Client: The target is a bacterial CSD domain-containing protein: MPTGPVAAAPLGACEGTVATFDDPRGLGTVITATGITYPFHCANIADGSRSIEVGAGVRWQVVPGRLGRWEASDIRSSERNPQR

The starting nanobody is: AVQLQASGGGFVQPGGSLRLSCAASGFTSDDYVVGWFRQAPGKEREFVSAILWRIALTYYADSVKGRFTISRDNSKNTVYLQMNSLRAEDTATYYCAAAEIGSVMEQELYDYWGQGTQVTVSS

Predicted complex (target, then binder):
């Protein structure tokens, strides 16, 4: 897990899969190919839908989260390019 | 309470195959991981393979990739580890373990552990 500030590193998406999503609470986790998980809030789903399929391929940015944990932000489908 | 029962170990010659089973009960949701770890005498316990129960996403240690296959049978609440092309260095006690999803390769993050099953690979 990174322990340093993320703002100093070149930006790149982490890639992986939505492992869980609790739709009533808007909370989920994403997991990398190496088995590292990051929690996320549905507000961080980039298309504004606030919903996402478990098992979907996604990309995200790792950001500082609550309680000193890293979280996933700017979550986007791996199969779609971001809109400008 | 969560219970895990590992079975299927045995004595096999090099190049042989075994299938381990981990029967799980007591989980309240599908959002858990089942992992296999192994420990040879005098060595630290090491990660072998894991599967996320709900989506069947799989992970393998480099030392077993291409030889071992993890799978699940939802109707039997059982995870299988198919071990092919076995070598002497695969000799170990194999443990299945489970957790709510977190990092899947780190044994410290598994909350529930079964009793081990012995795998011995020798001529």
């Amino acid at each position: 897990m990174p322990t340093g500030p993320v703002a100093a590193a070149p930006l790149g998406a982490c890639e992986g899969t939505v492992a869980t999503f609790d739709d009533p609470r808007g909370l989920g986790t994403v997991i990398t190919a190496t088995g590292i998980t990051y929690p996320f809030h549905c507000a961080n789903i980039a298309d504004g839908s606030r919903s996402i399929e478990v098992g979907a391929g996604v990309r995200w940015q790792v950001v500082p989260g609550r309680l000193g944990r890293w979280e996933a932000s700017d979550i986007r489908s791996s199969e779609r390019n971001p809109q400008r | 309470a969560v219970q895990l029962q590992a079975s299927g170990g045995g004595f096999v010659q090099p190049g042989g195959s075994l299938r381990l089973s981990c029967a799980a009960s007591g989980f309240t949701s599908d959002d858990y991981v089942v992992g296999w770890f192994r420990q040879a005498p005098g060595k630290e316990r090491e990660f072998v393979s894991a599967i996320l129960w709900r989506i069947a996403l799989t992970y393998y240690a480099d030392s077993v990739k291409g030889r071992f296959t993890i799978s699940r049978d939802n109707s039997k609440n059982t995870v299988y580890l198919q071990m092919n092309s076995l070598r002497a260095e695969d000799t170990a006690t194999y443990y299945c373990a489970a957790a709510e999803i977190g990092s899947v390769m780190e044994q410290e993050l598994y909350d529930y552990w079964g009793q081990g099953t012995q795998v011995t690979v020798s001529s």

Consultant: All structures and binding outcomes here are computed predictions, and none has been measured.

Client: The first swap is Y59F. In the binder's CDR2, Tyr59 lies against target Ile31, Ala33, Thr34 and Gly35 and hydrogen-bonds to the backbone of Thr32. What happens?

Consultant: Predicted binding is improved, and this design becomes the template for further swaps. Phe59 keeps the same packing partners without the hydrogen bond. The ring probably does the useful work, while the hydroxyl may not repay the cost of leaving water.

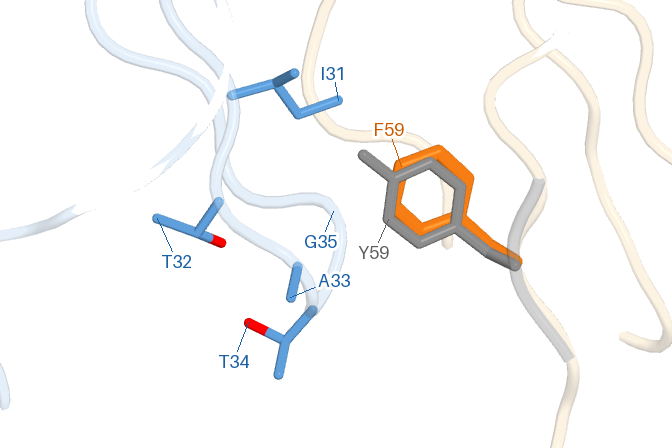
Y59F is shown with the old side chain in gray, the new one in orange and target Ile31 through Gly35 in blue. In every panel, a dashed line is a polar contact in that particular model; the text goes by what most predictions agree on, which may be fewer bonds.

Client: What about I101W in CDR3, where Ile101 rests on target Ala19 and Thr20?

Consultant: That design ranks far lower, so Ile101 stays. No reliable bound arrangement emerges, leaving no contacts to interpret. The bulky indole may simply not fit against this strand.

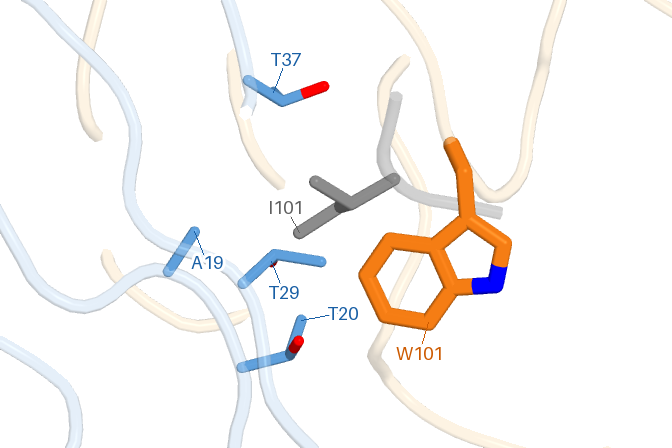
I101W is shown with target Ala19, Thr20, Thr29 and Thr37.

Client: Binder Phe59 covers target Ile31 and Ala33 through Gly35. How does F59M fare?

Consultant: It is a much poorer predicted binder, and the template keeps Phe59. The nanobody cannot be placed with confidence. Methionine is hydrophobic too, but its flexible chain may be a poor substitute for a flat, rigid ring.

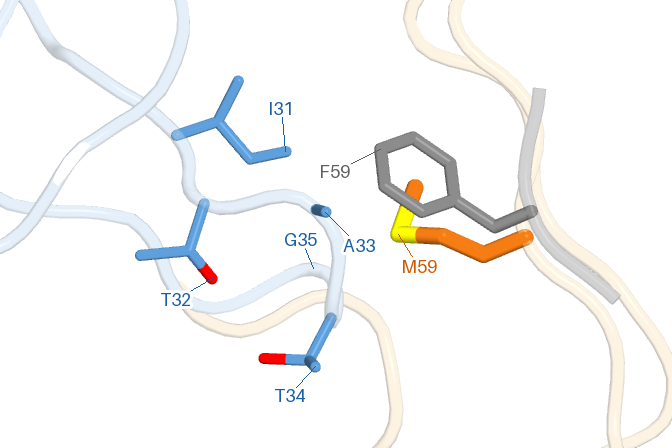
F59M appears beside target Ile31 through Gly35.

Client: Gly102 in CDR3 only grazes target Thr37. What does G102D do?

Consultant: The swap is predicted to be harmful and is dropped. Asp102 hydrogen-bonds to Thr37 through its backbone, but binder Ser103 loses its bond to the Thr37 backbone. That exchange may be unfavorable, and the added charge has no evident partner.

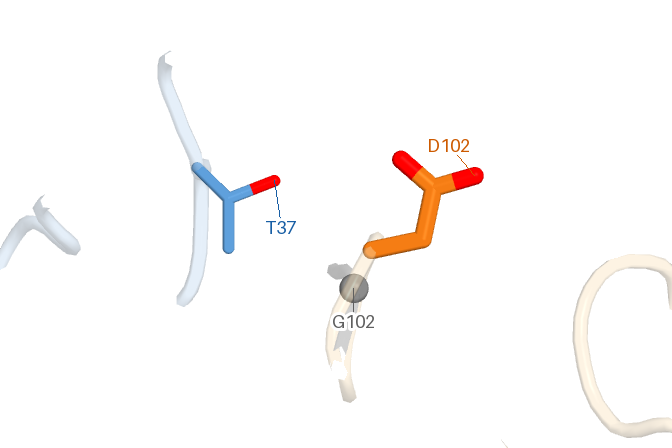
G102D is drawn with target Thr37.

Client: Binder Ser103 hydrogen-bonds with target Thr37, using the backbone and side chain of each. How does S103D compare?

Consultant: It is predicted to bind far better and becomes the template, with Phe59 retained. Asp103 bonds to the backbone and side chain of Thr37 and now also packs against target Ile36. A carboxylate is a strong hydrogen-bond acceptor, which plausibly suits the backbone NH and hydroxyl that threonine offers.

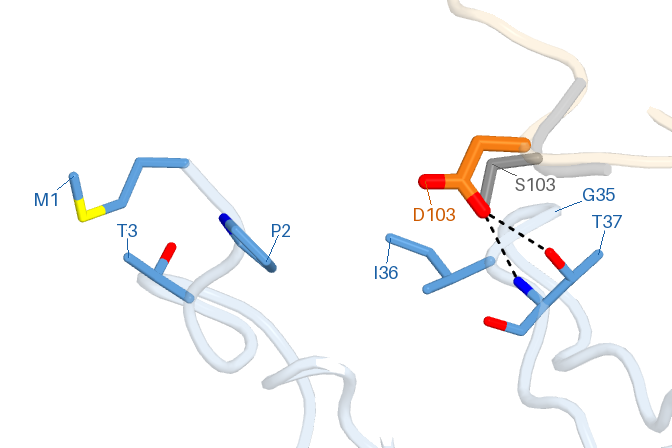
S103D is shown with target Met1 through Thr3 and Gly35 through Thr37.

Client: And D103V, replacing the aspartate that touches target Ile36 and bonds to Thr37?

Consultant: Predicted binding is greatly reduced, so Asp103 remains. The modelled complex is too uncertain to read. Valine's side chain cannot form hydrogen bonds, which suggests that nonpolar bulk near Ile36 cannot replace the polar grip on Thr37.

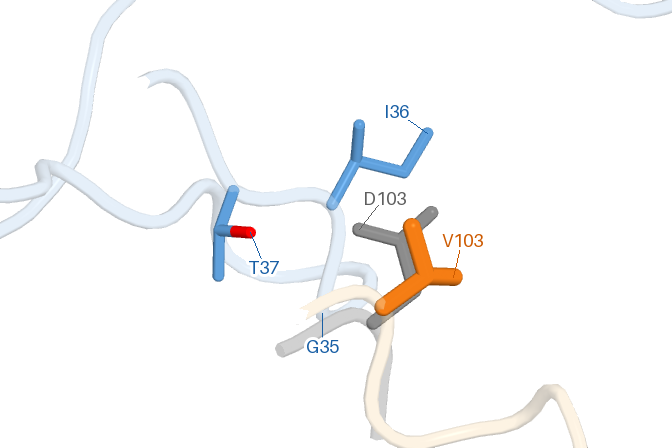
D103V appears with target Gly35, Ile36 and Thr37.

Client: The binder's Arg54, in CDR2, leans on the target's Val54, in a loop. What comes of R54T?

Consultant: This design ranks lower, and Arg54 is kept. Thr54 makes no consistent contact with the target. Arginine's long side chain can pack against nonpolar groups, and threonine is probably too short to reach the valine.

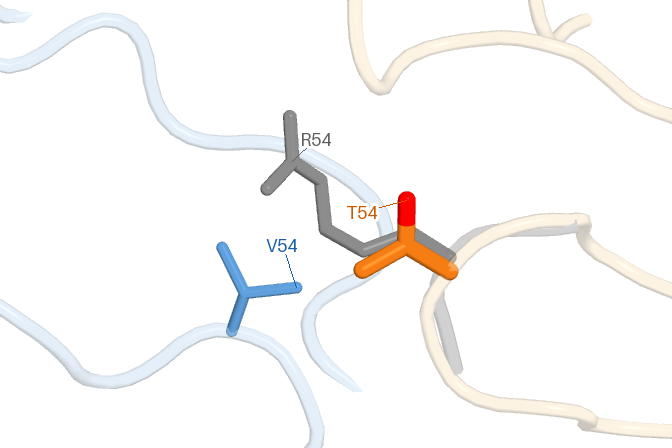
The binder swap R54T is shown with target Val54.

Client: How about F59L, where the binder's ring meets target Ile31, Ala33, Thr34 and Gly35?

Consultant: It is predicted to bind much worse, and the template stands. Leu59 still touches Thr34 and Gly35 but loses Ile31 and Ala33. A smaller, branched side chain seems unable to span both the loop and its flanking strands as the ring does.

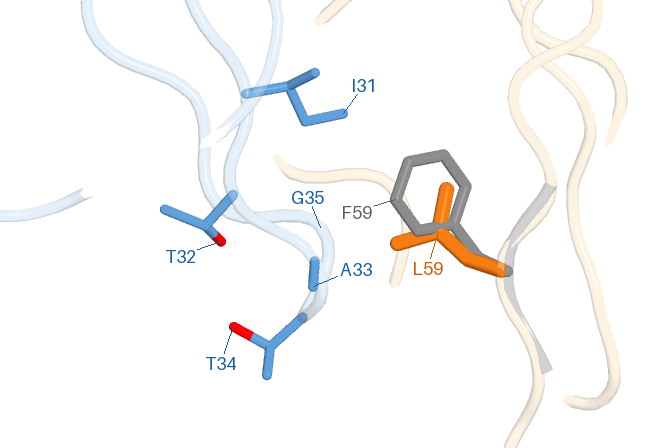
F59L is drawn beside target Ile31 through Gly35.

Client: In this template, binder Gly102 lightly brushes target Gly35 and Thr37. What is the result of G102N?

Consultant: The swap is predicted to be helpful, so Asn102 joins Phe59 and Asp103 in the template. Its side chain hydrogen-bonds to Thr37. A neutral amide can both donate and accept, and may be easier to accommodate than aspartate's charge. However, G102D had serine at neighboring position 103, so the comparison is imperfect.

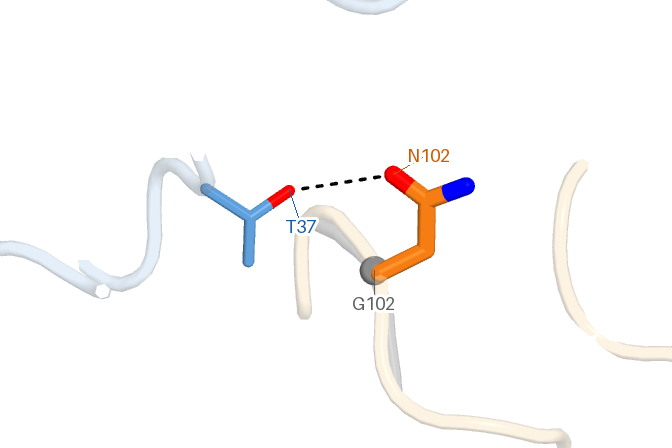
G102N appears next to target Thr37.

Client: With Asn102 in place, binder Phe59 still contacts target Ile31 and Ala33 through Gly35. What does F59L do here?

Consultant: Once more the design ranks far lower, and Phe59 stays. Leu59 touches only Thr34, and the nanobody shifts on the target. Seeing the penalty in both templates supports the idea that the ring helps seat the binder.

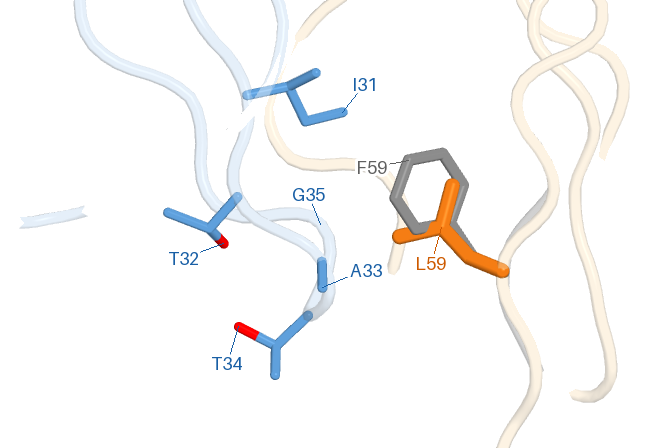
F59L is shown with target Ile31, Thr32, Ala33, Thr34 and Gly35.

Client: Val104 in CDR3 sits against target Gly35, and their backbones share a hydrogen bond. What about V104F?

Consultant: That makes a far poorer predicted binder, so Val104 is retained. No dependable binding position is found. A backbone bond requires the chains to approach closely, and a large ring might hold them apart.

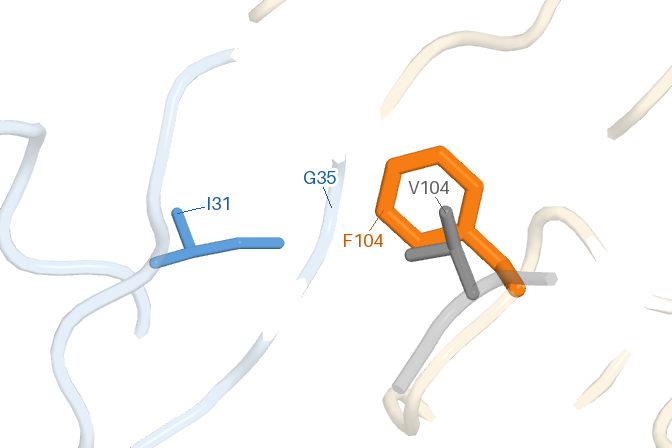
V104F is drawn with target Ile31 and Gly35.

Client: Binder Ile101 still packs against target Ala19 and Thr20. How does I101Q rank?

Consultant: Lower than the template, which keeps Ile101. Gln101 preserves that packing and adds hydrogen bonds to target Thr29 and Thr37. Binder Asn102 gains a backbone bond to Thr37, but both Asn102 and Asp103 lose side-chain bonds to it. Glutamine may be competing with its neighbors for the same threonine, so its new bonds come at a price.

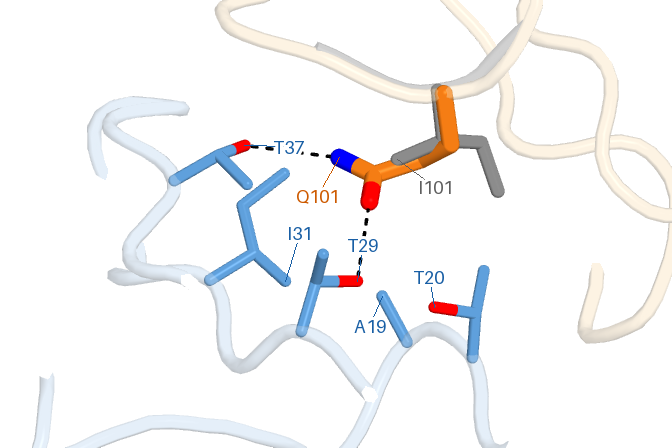
I101Q appears among target Ala19, Thr20, Thr29, Ile31 and Thr37.

Client: What happens with D103G, given that binder Asp103 contacts target Ile36 and hydrogen-bonds to Thr37?

Consultant: Predicted binding is reduced, and the swap is not kept. Gly103 makes only glancing contact with target Gly35 and Thr37, and binder Asn102 loses its bond to Thr37 as well. Aspartate may therefore steady this part of CDR3 in addition to making its own contacts, whereas glycine leaves it more flexible.

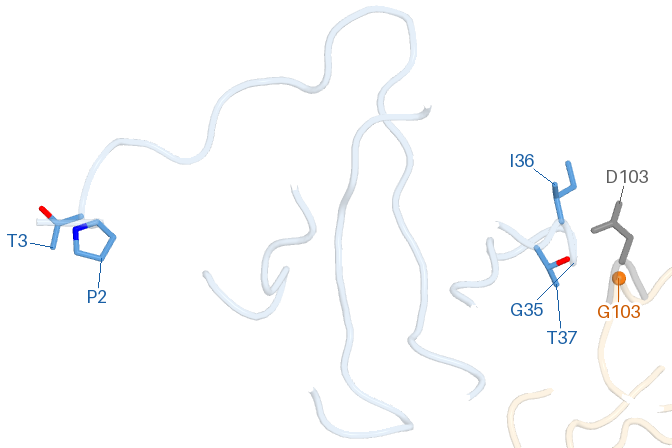
D103G is shown with target Pro2, Thr3, Gly35, Ile36 and Thr37.

Client: Leu52 in CDR2 rests against target Ile31. What is the outlook for L52Y?

Consultant: It is predicted to be very harmful, so Leu52 remains. Tyr52 packs against target Ala19 instead and hydrogen-bonds to its backbone, while binder Asn102 loses its bond to target Thr37. The larger side chain apparently gives up a good hydrophobic match and may disturb CDR3.

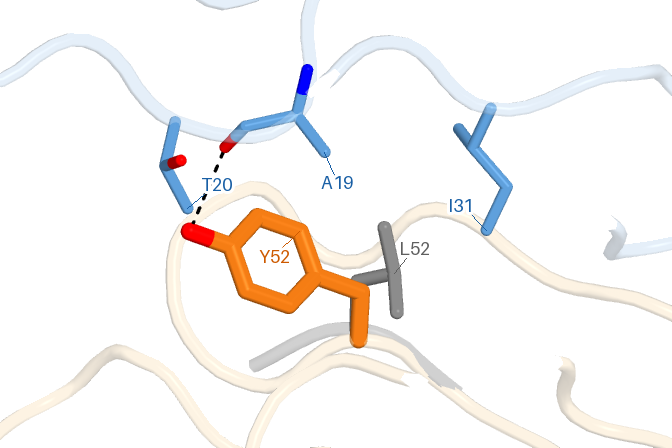
L52Y is drawn beside target Ala19, Thr20 and Ile31.

Client: And V104S, at the binder valine that packs against target Gly35 and pairs with its backbone?

Consultant: The design is predicted to bind far worse, leaving the template as it is. Its placement on the target is unresolved. Serine could in principle make the same backbone bond, so the side chain seems to matter. Taken with V104F, this suggests a need for valine's compact nonpolar shape, or its preference for an extended backbone.

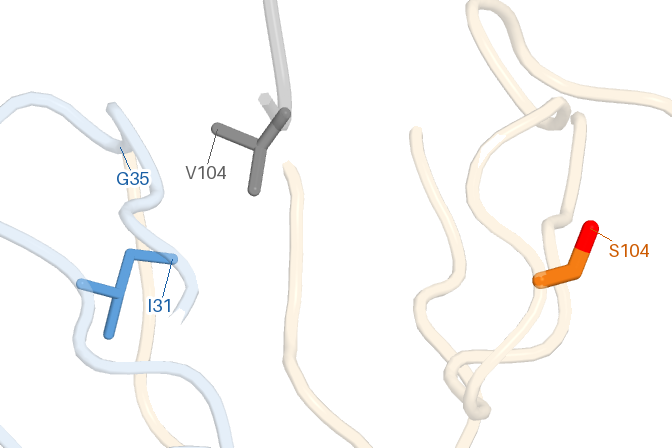
V104S is laid onto the earlier design's pose, with target Ile31 and Gly35.

Client: In CDR1, Asp31 touches target Thr20. What does D31N do?

Consultant: Predicted binding is essentially unchanged, and the template keeps Asp31. Asn31 touches Thr20 too. The two side chains are similar in shape, so the negative charge appears to matter little for this contact.

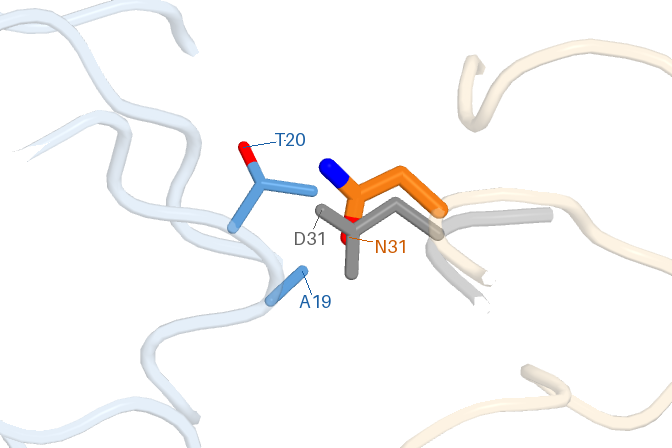
D31N appears with target Ala19 and Thr20.

Client: How does I101K fare, replacing the binder isoleucine over target Ala19 and Thr20?

Consultant: It ranks much lower, so Ile101 stays. There is no trustworthy complex to inspect, but partly burying lysine's charge would likely be costly. Alongside tryptophan and glutamine, it points to a preference for a medium-sized nonpolar side chain.

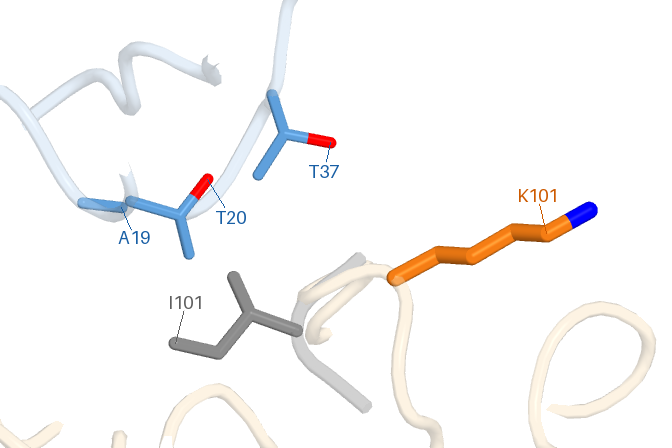
I101K is shown with target Ala19, Thr20 and Thr37.

Client: Leu57 in CDR2 lies against target Thr17. What about L57W?

Consultant: It is a poorer predicted binder, and Leu57 is kept. Trp57 still lies against Thr17, so the contacts do not explain the drop.

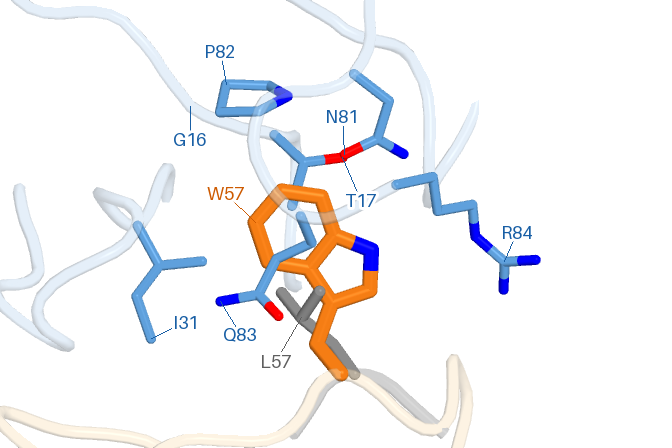
L57W is drawn with target Gly16, Thr17, Ile31 and Asn81 through Arg84.

Client: Which design is best overall?

Consultant: The one carrying Y59F, G102N and S103D. It is predicted to bind far better than the start, and its interface is modelled with confidence. Its sequence is: AVQLQASGGGFVQPGGSLRLSCAASGFTSDDYVVGWFRQAPGKEREFVSAILWRIALTFYADSVKGRFTISRDNSKNTVYLQMNSLRAEDTATYYCAAAEINDVMEQELYDYWGQGTQVTVSS

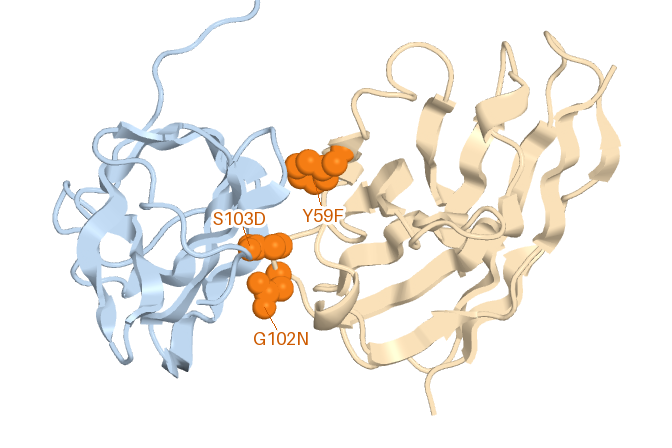
The whole final complex shows the target in pale blue, the binder in pale orange and the side chains that differ from the start as orange spheres.

Client: So what does this target want from a binder?

Consultant: The predictions favor nonpolar packing around target Ile31 through Gly35, next to hydrogen bonds centered on target Thr37. In CDR2, that means an aromatic ring at 59, preferably phenylalanine, and leucine at 52 against target Ile31. Binder Arg54, Ile55 and Leu57 extend the contact to target Val54, Gly55 and Thr17, although no swap tests Ile55.

In CDR3, they favor isoleucine at 101 over target Ala19 and Thr20, asparagine at 102 and especially aspartate at 103 bonding to target Thr37, and compact valine at 104 paired with target Gly35. Binder position 31 accepts aspartate or asparagine.

They disfavor replacing the ring at 59 with an aliphatic chain, shortening 54, and putting large aromatics at 52, 57, 101 or 104. They also count against polar or charged side chains at 101, serine at 104, and new hydrogen bonds that displace those already holding target Thr37.